# Side-chain changes in a nanobody designed against a SUI1 homolog

The target is the protein translation factor SUI1 homolog from Thermococcus onnurineus.

Target sequence: MPRIVNPLDEMLFKEVLKEQQRIRVYIEKARYGKLKTIIEGIDEKEFDLEDIAKKLKAKLACGGTVKKGRIELQGDHREKVKKLLADLGFSEDLIEIE

Starting nanobody, numbered sequentially along the chain: QVQLVETGGGLVQPGGSLRLSCTASGFDFEFLTMHWVRQAPGKGLEWLSSINDEGDKTSYADSVKGRFTISRDNAKNTLYLQMNSLQPDDTAVYFCARTAAGGRLGKLDYWGQGTQVTVSS

The two are predicted to dock like this:
Amino acid sequence: MPRIVNPLDEMLFKEVLKEQQRIRVYIEKARYGKLKTIIEGIDEKEFDLEDIAKKLKAKLACGGTVKKGRIELQGDHREKVKKLLADLGFSEDLIEIE
Amino acid sequence: QVQLVETGGGLVQPGGSLRLSCTASGFDFEFLTMHWVRQAPGKGLEWLSSINDEGDKTSYADSVKGRFTISRDNAKNTLYLQMNSLQPDDTAVYFCARTAAGGRLGKLDYWGQGTQVTVSS
């Protein structure tokens, strides 16, 4: 019978990766003088960035997209994004607001 | 701090039923996929069931399909496992576990302390 993937082994691997992985949050200029918040450093091989973006957009009531391995959110959300990512299961210690 | 606390385990006779609960705190429970896994004496972990964030999509291991039902109550931050027709081979420590938002299936990043289920005559 086929074996189910051992979730504990994957959890340990993910915990090590999350502890070493830095997530950067910073601002870029968008068109028409608007700002956008960039979230960079979440490994798209391990995470579905579109799902994370969808949840952040819902929490912030803003637009946004995933582009070139980065989550882009309309507006300046630096005050909220660290806590929101922590609430979604990412370690605050690895999130850097620039 | 993230916490997952399993309750509801105990001793039951073969053919009996138990309902396990897992109370979550320290994260947005309603946005994460949740899982039940178990570890029988001398064996590795066995994935049993998963339920998506909205609670409308579930999956089960063949070993428990038809006997176990996963559910969640997002208003109470609680995950459930209804276990029916229990057999001695179901004896194990049962853990609830989570996947961080967007995490690939099978990527568990936190689990509780577990609750013991013993099925014996």
């Amino acid at each position: 019978m086929p074996r189910i993937v051992n979730p504990l082994d994957e959890m340990l691997f993910k915990e090590v990766l999350k502890e070493q992985q830095r997530i950067r949050v910073y601002i870029e200029k968008a068109r028409y003088g608007k700002l956008k918040t960039i979230i960079e450093g979440i490994d798209e091989k391990e995470f579905d960035l579109e799902d994370i973006a969808k949840k952040l957009k819902a929490k912030l009531a803003c637009g946004g997209t995933v582009k070139k391995g980065r989550i882009e959110l309309q507006g300046d959300h630096r005050e909220k994004v660290k806590k929101l990512l922590a609430d979604l299961g990412f370690s605050e210690d690895l999130i850097e607001i620039e | 701090q993230v916490q997952l606390v399993e309750t509801g385990g105990g001793l039951v006779q073969p053919g009996g039923s138990l309902r396990l609960s897992c109370t979550a705190s320290g994260f947005d429970f309603e946005f994460l996929t949740m899982h039940w896994v178990r570890q029988a004496p001398g064996k590795g972990l066995e994935w049993l069931s998963s339920i998506n964030d909205e609670g409308d999509k579930t999956s089960y291991a063949d070993s428990v399909k038809g006997r176990f039902t996963i559910s969640r109550d997002n208003a109470k931050n609680t995950l459930y496992l209804q276990m029916n027709s229990l057999q001695p081979d179901d004896t194990a420590v049962y853990f609830c576990a989570r996947t961080a938002a967007g995490g690939r299936l099978g990527k568990l990043d936190y689990w509780g302390q577990g609750t013991q289920v013993t099925v014996s005559s």

All structures and binding effects described here are computed and would need to be confirmed by experiment.

## Design 1: D28H

D28H, in CDR1, ranks lower than the starting nanobody, which serves as the first reference. Binder D28 forms a salt bridge with target K59 and a backbone hydrogen bond with target D87, although the two aspartates bring like charges together. The histidine variant cannot be placed reliably, so the cause of the drop is unclear.

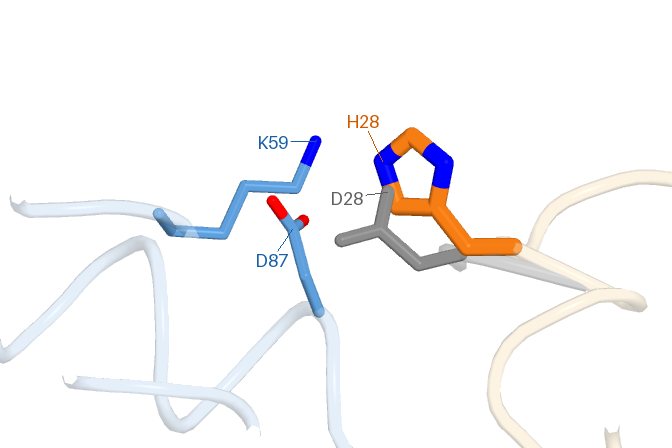
D28H beside target K59 and D87, with the old side chain in gray, the new one in orange and target residues in blue. Here and below, any dashes link polar atoms that lie close in one sampled model; only those that persist from model to model count as bonds in the text.

## Design 2: G102Y

With G102Y in CDR3, computed binding goes down. The backbone of binder G102 hydrogen-bonds to target D48 and D51, and no dependable binding mode emerges with tyrosine. Such a close backbone approach probably leaves little room for a ring.

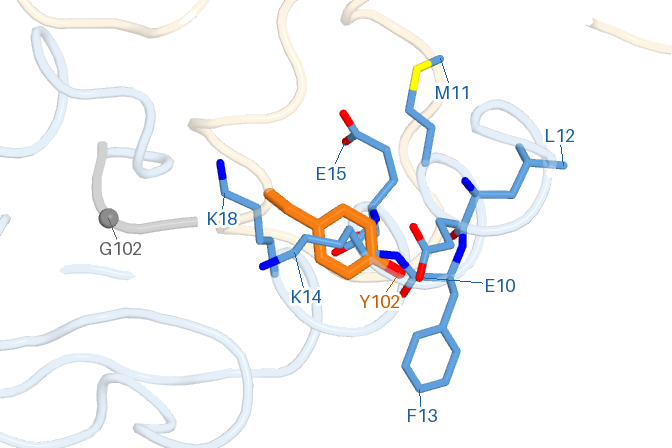
G102Y laid onto the earlier design's pose, with target residues E10 to E15 and K18.

## Design 3: F27Y

The CDR1 change F27Y scores below the reference. Binder F27 only grazes target D87, and the position of the variant on the target is uncertain. These contacts do not explain the cost of an added hydroxyl.

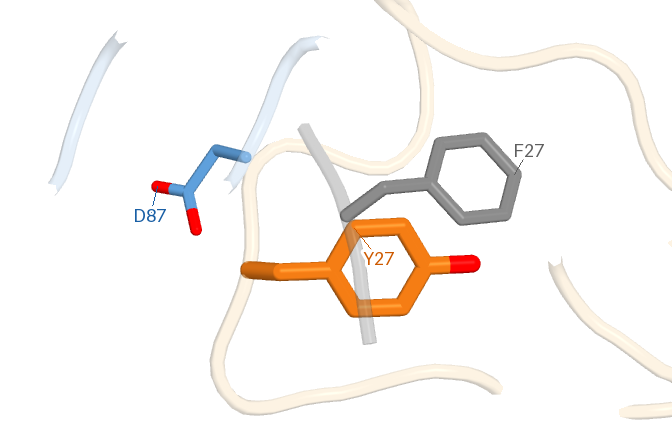
F27Y beside target D87.

## Design 4: G103S

G103S, in CDR3, ranks far higher and becomes the reference. Binder G103 makes only glancing contact with target E46 and F47, whereas serine rests against F47. Elsewhere, binder F27 settles onto target D87, and binder K107 loses its salt bridge with target E46. Serine may fill a small gap while making the loop less flexible.

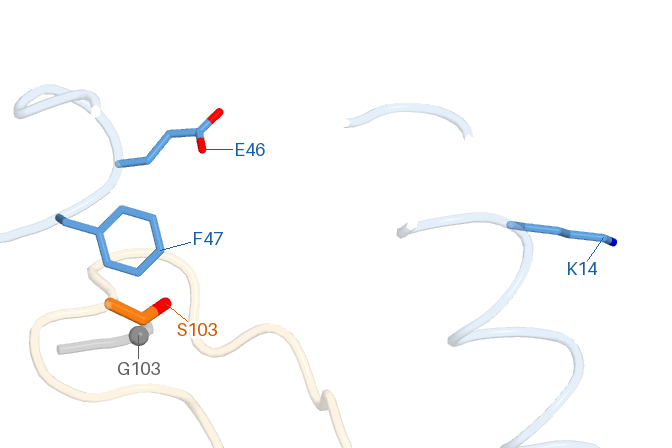
G103S with target K14, E46 and F47.

## Design 5: D28L

D28L outperforms the reference in silico and is carried forward with G103S. Leucine gives up the salt bridge to target K59 but lies against both K59 and target D87, keeping the backbone hydrogen bond to the latter. Relief of repulsion from D87 plausibly contributes. Histidine also removed the negative charge, however, and fared worse in the starting nanobody, so shape or background probably matters too.

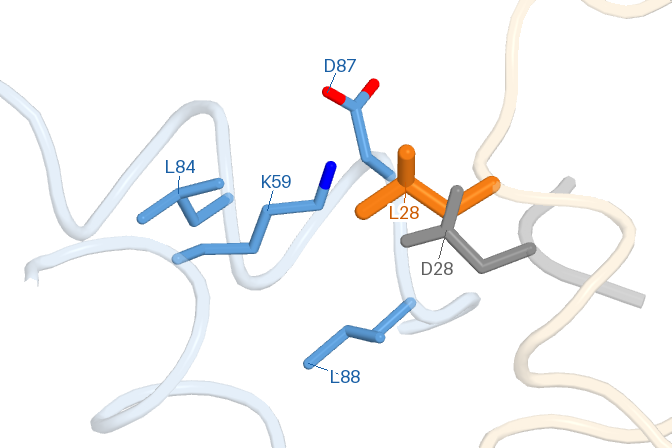
D28L with target K59, L84, D87 and L88.

## Design 6: L32M+D53Y

Computed binding falls sharply with L32M+D53Y. In CDR1, methionine contacts target L88 as leucine did. In CDR2, tyrosine leans on target K55 but cannot form the salt bridge that binder D53 made with it. Losing that charge pair may outweigh any relief of repulsion from target D51, although neither change is tested alone.

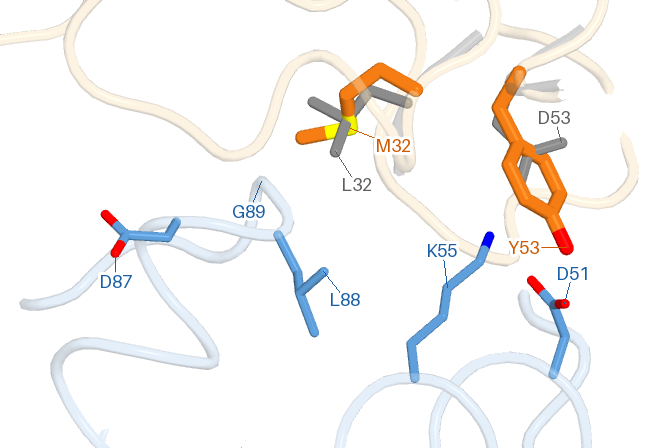
L32M+D53Y with target D51, K55, D87, L88 and G89.

## Design 7: R98Q+S103N

The CDR3 pair R98Q+S103N scores far below the reference. Binder residue 98 still only brushes target G89, and asparagine at 103 meets target F47 as serine did. The contacts neither explain the loss nor show which change causes it.

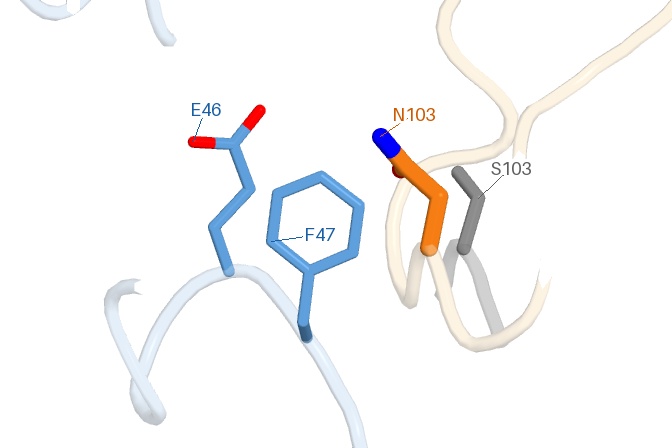
S103N with target E46 and F47.

## Design 8: L28Q+R104F

L28Q+R104F underperforms by a wide margin in silico. In the reference, binder L28 lies against target K59 and D87, while R104 in CDR3 hydrogen-bonds to the backbone of target E44, E46 and F47. The variant yields no trustworthy complex. A phenylalanine side chain cannot donate hydrogen bonds as arginine does, but its effect cannot be separated from that of L28Q.

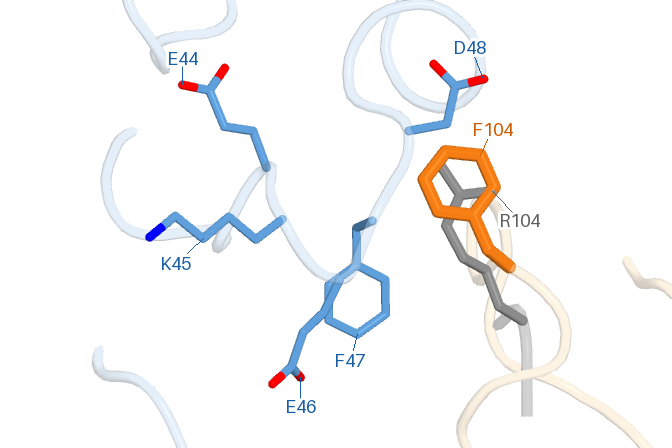
R104F with the target loop from E44 to D48.

## Design 9: R104G

R104G on its own ranks far lower than the reference. Glycine removes a side chain that reaches the target backbone and lies along target E46, F47 and D48, and the nanobody can no longer be positioned with confidence. This suggests that R104 anchors CDR3 to the acidic loop, and that its loss could suffice to explain design 8.

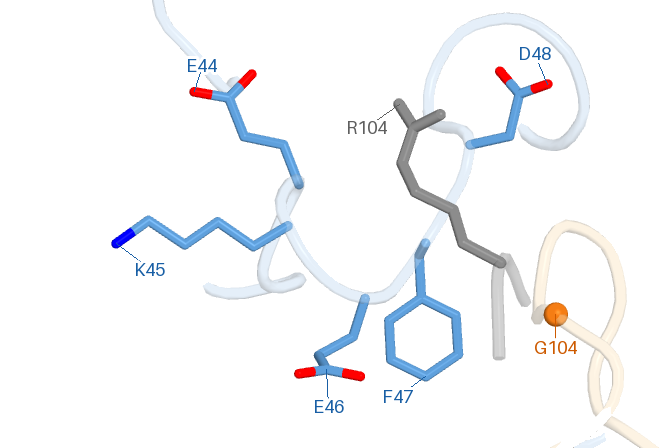
R104G with target E44, K45, E46, F47 and D48.

## Design 10: L28S

L28S scores about level with the reference, which keeps its leucine. The nanobody shifts, and serine retains the contact and backbone hydrogen bond with target D87 but no longer lies against target K59. The advantage of leucine over aspartate may therefore owe more to the missing charge than to hydrophobic bulk.

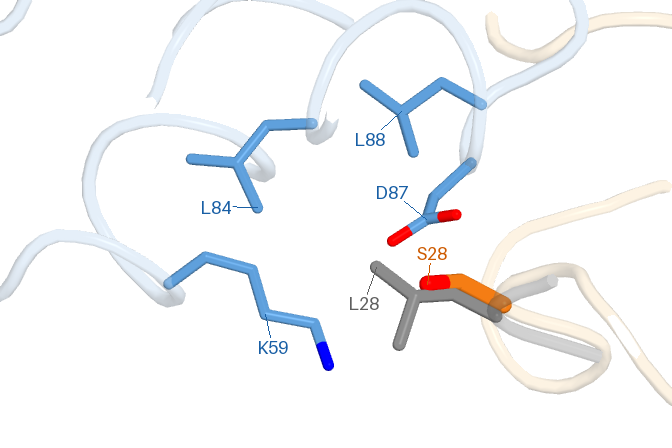
L28S with target K59, L84, D87 and L88.

## Design 11: A100P+L105S

Computed binding goes up with A100P+L105S, and both CDR3 changes join G103S and D28L in the reference. The binding geometry moves, yet proline sits against target G89 as alanine did, and binder residue 105 remains at the fringe of target E46. Proline might stiffen the loop, and serine might reduce exposed hydrophobic surface, but neither change can be credited alone.

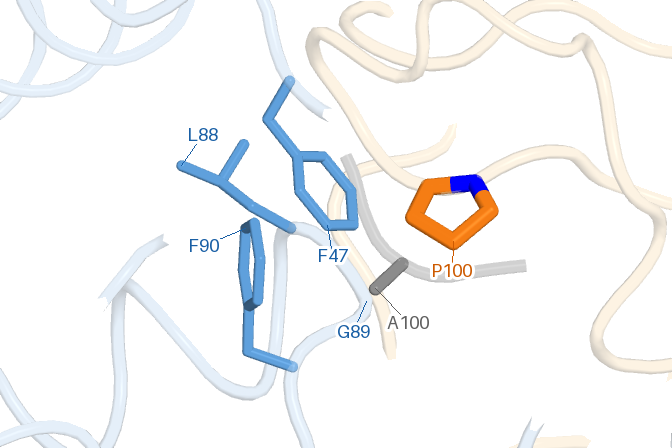
A100P with target F47, L88, G89 and F90.

## Design 12: R98H

R98H scores far below the reference. Binder R98 has only marginal contact with target G89, yet the histidine variant has no well-defined placement. Direct contacts do not account for this. Both designs that replace R98 fare much worse, so it may support the shape of CDR3 or supply useful positive charge near an acidic surface.

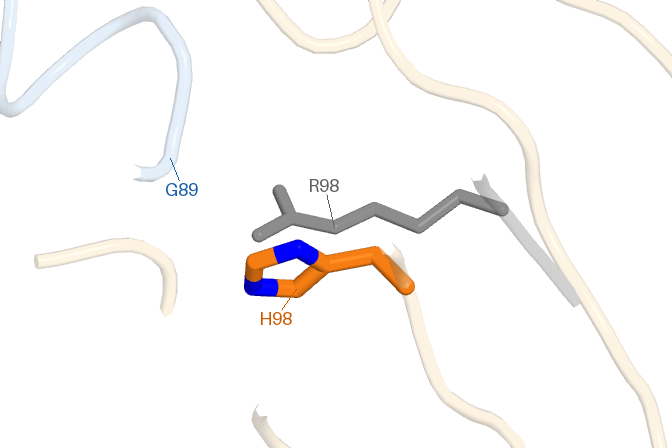
R98H beside target G89.

## Design 13: S105Y

With S105Y, computed binding is essentially unchanged, and serine is retained. Serine hardly reaches target E46, whereas tyrosine contacts target E10, F13 and E46 in a shifted complex. The wider contact brings no predicted benefit.

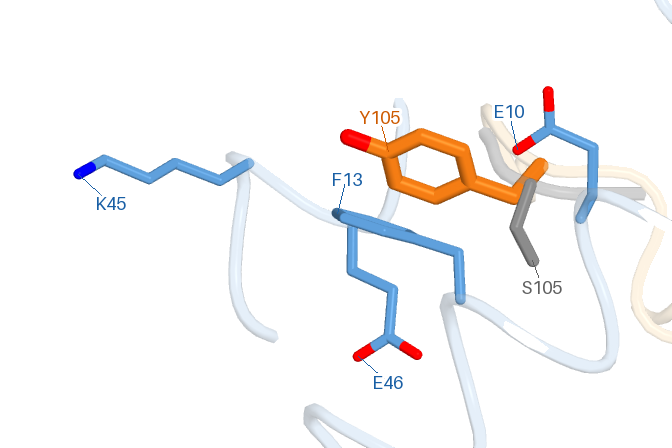
S105Y with target E10, F13, K45 and E46, the old binder laid onto the new pose.

## Design 14: A101Y

A101Y, in CDR3, strongly underperforms the reference in silico. Tyrosine keeps alanine's contact and backbone hydrogen bond with target L88, adds a hydrogen bond to target D51, and presses against target D51, I52 and K55. The nanobody moves, bringing its P100 onto target F47.

CDR1 meanwhile loses the contact of L28 and the salt bridge of E30 with target K59, along with the backbone hydrogen bond from F31 to target K55. The ring appears to gain local contacts by displacing a neighbouring loop from the target.

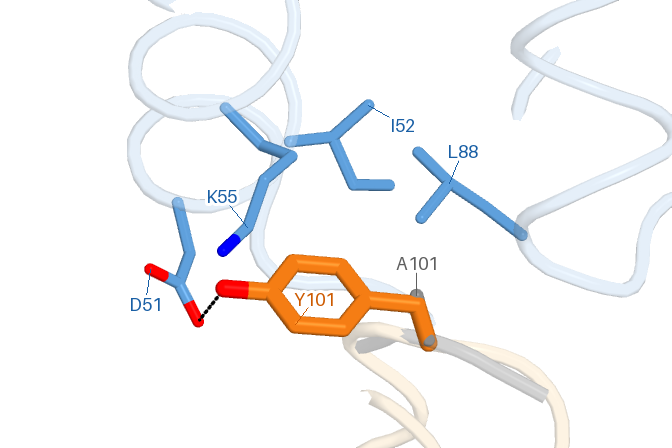
A101Y with target D51, I52, K55 and L88.

## Design 15: K107N

The CDR3 change K107N ranks alongside the reference and is not kept. Binder K107 only skims target F47, and asparagine makes no persistent contact, so there seems to be little to lose here.

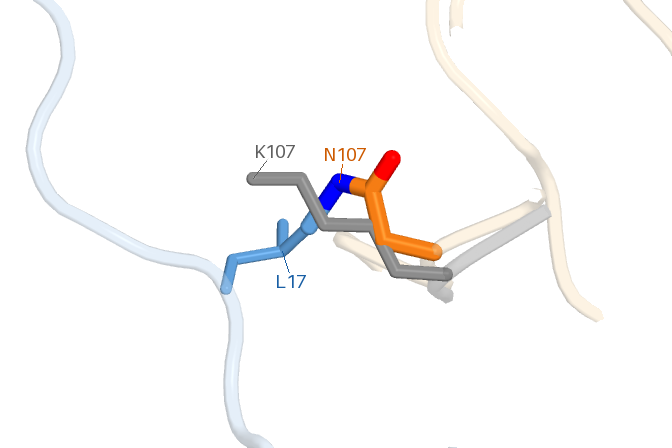
K107N with target L17, the old binder laid onto the new pose.

## Design 16: K107R

K107R leaves computed binding about where it was, and lysine stays. In a shifted complex, arginine trades the faint contact with target F47 for a salt bridge with target E19. A peripheral charge pair may gain little over interacting with water.

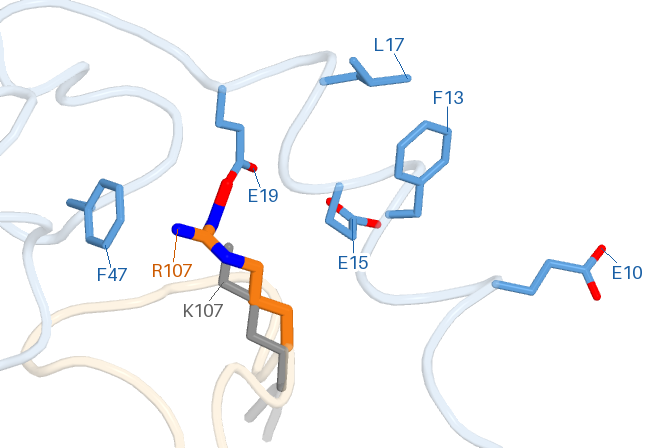
K107R with target E10, F13, E15, L17, E19 and F47.

## The highest-ranked design

Design 11, carrying D28L+A100P+G103S+L105S, is the best overall. It ranks far higher than the starting nanobody, and its interface is predicted with confidence.

Final sequence: QVQLVETGGGLVQPGGSLRLSCTASGFLFEFLTMHWVRQAPGKGLEWLSSINDEGDKTSYADSVKGRFTISRDNAKNTLYLQMNSLQPDDTAVYFCARTPAGSRSGKLDYWGQGTQVTVSS

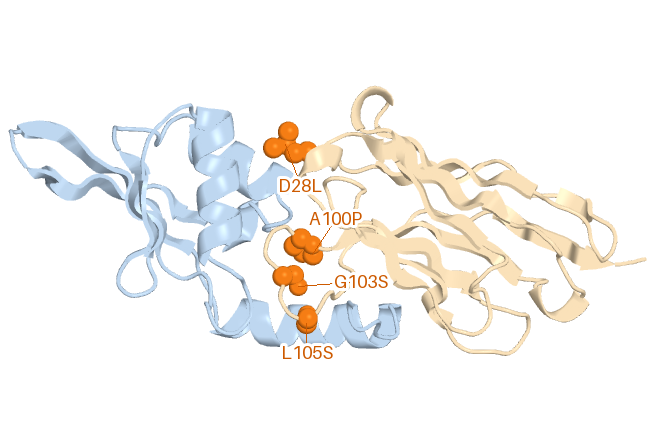
The whole final complex, with the target in pale blue, the binder in pale orange and side chains that differ from the start as orange spheres.

## What the predictions favor

At the target's acidic loop, E44 to D48, the predictions favor a CDR3 that lies close and hydrogen-bonds to the backbone. This calls for glycine at binder position 102, serine at 103 against target F47, and arginine at 104. Near target L88 and G89, they favor a small alanine at 101 and proline at 100, the latter assessed only together with L105S. Binder R98 is best retained despite its scant contact.

On the target helices bearing K55, K59, D87 and L88, the preferred design uses hydrophobic binder residues F27, F31 and L32. Salt bridges run from binder E30 to target K59 and from binder D53 to target K55. Of these binder residues, only F27 is tested alone. Binder position 28 does best with uncharged leucine or serine beside target D87.

The predictions disfavor bulky rings at binder positions 101 and 102, tyrosine at 27, histidine at 28, the pair L32M+D53Y and replacement of R98 or R104. Positions 105 and 107 tolerate varied side chains, but the extra contacts made there leave predicted binding much the same.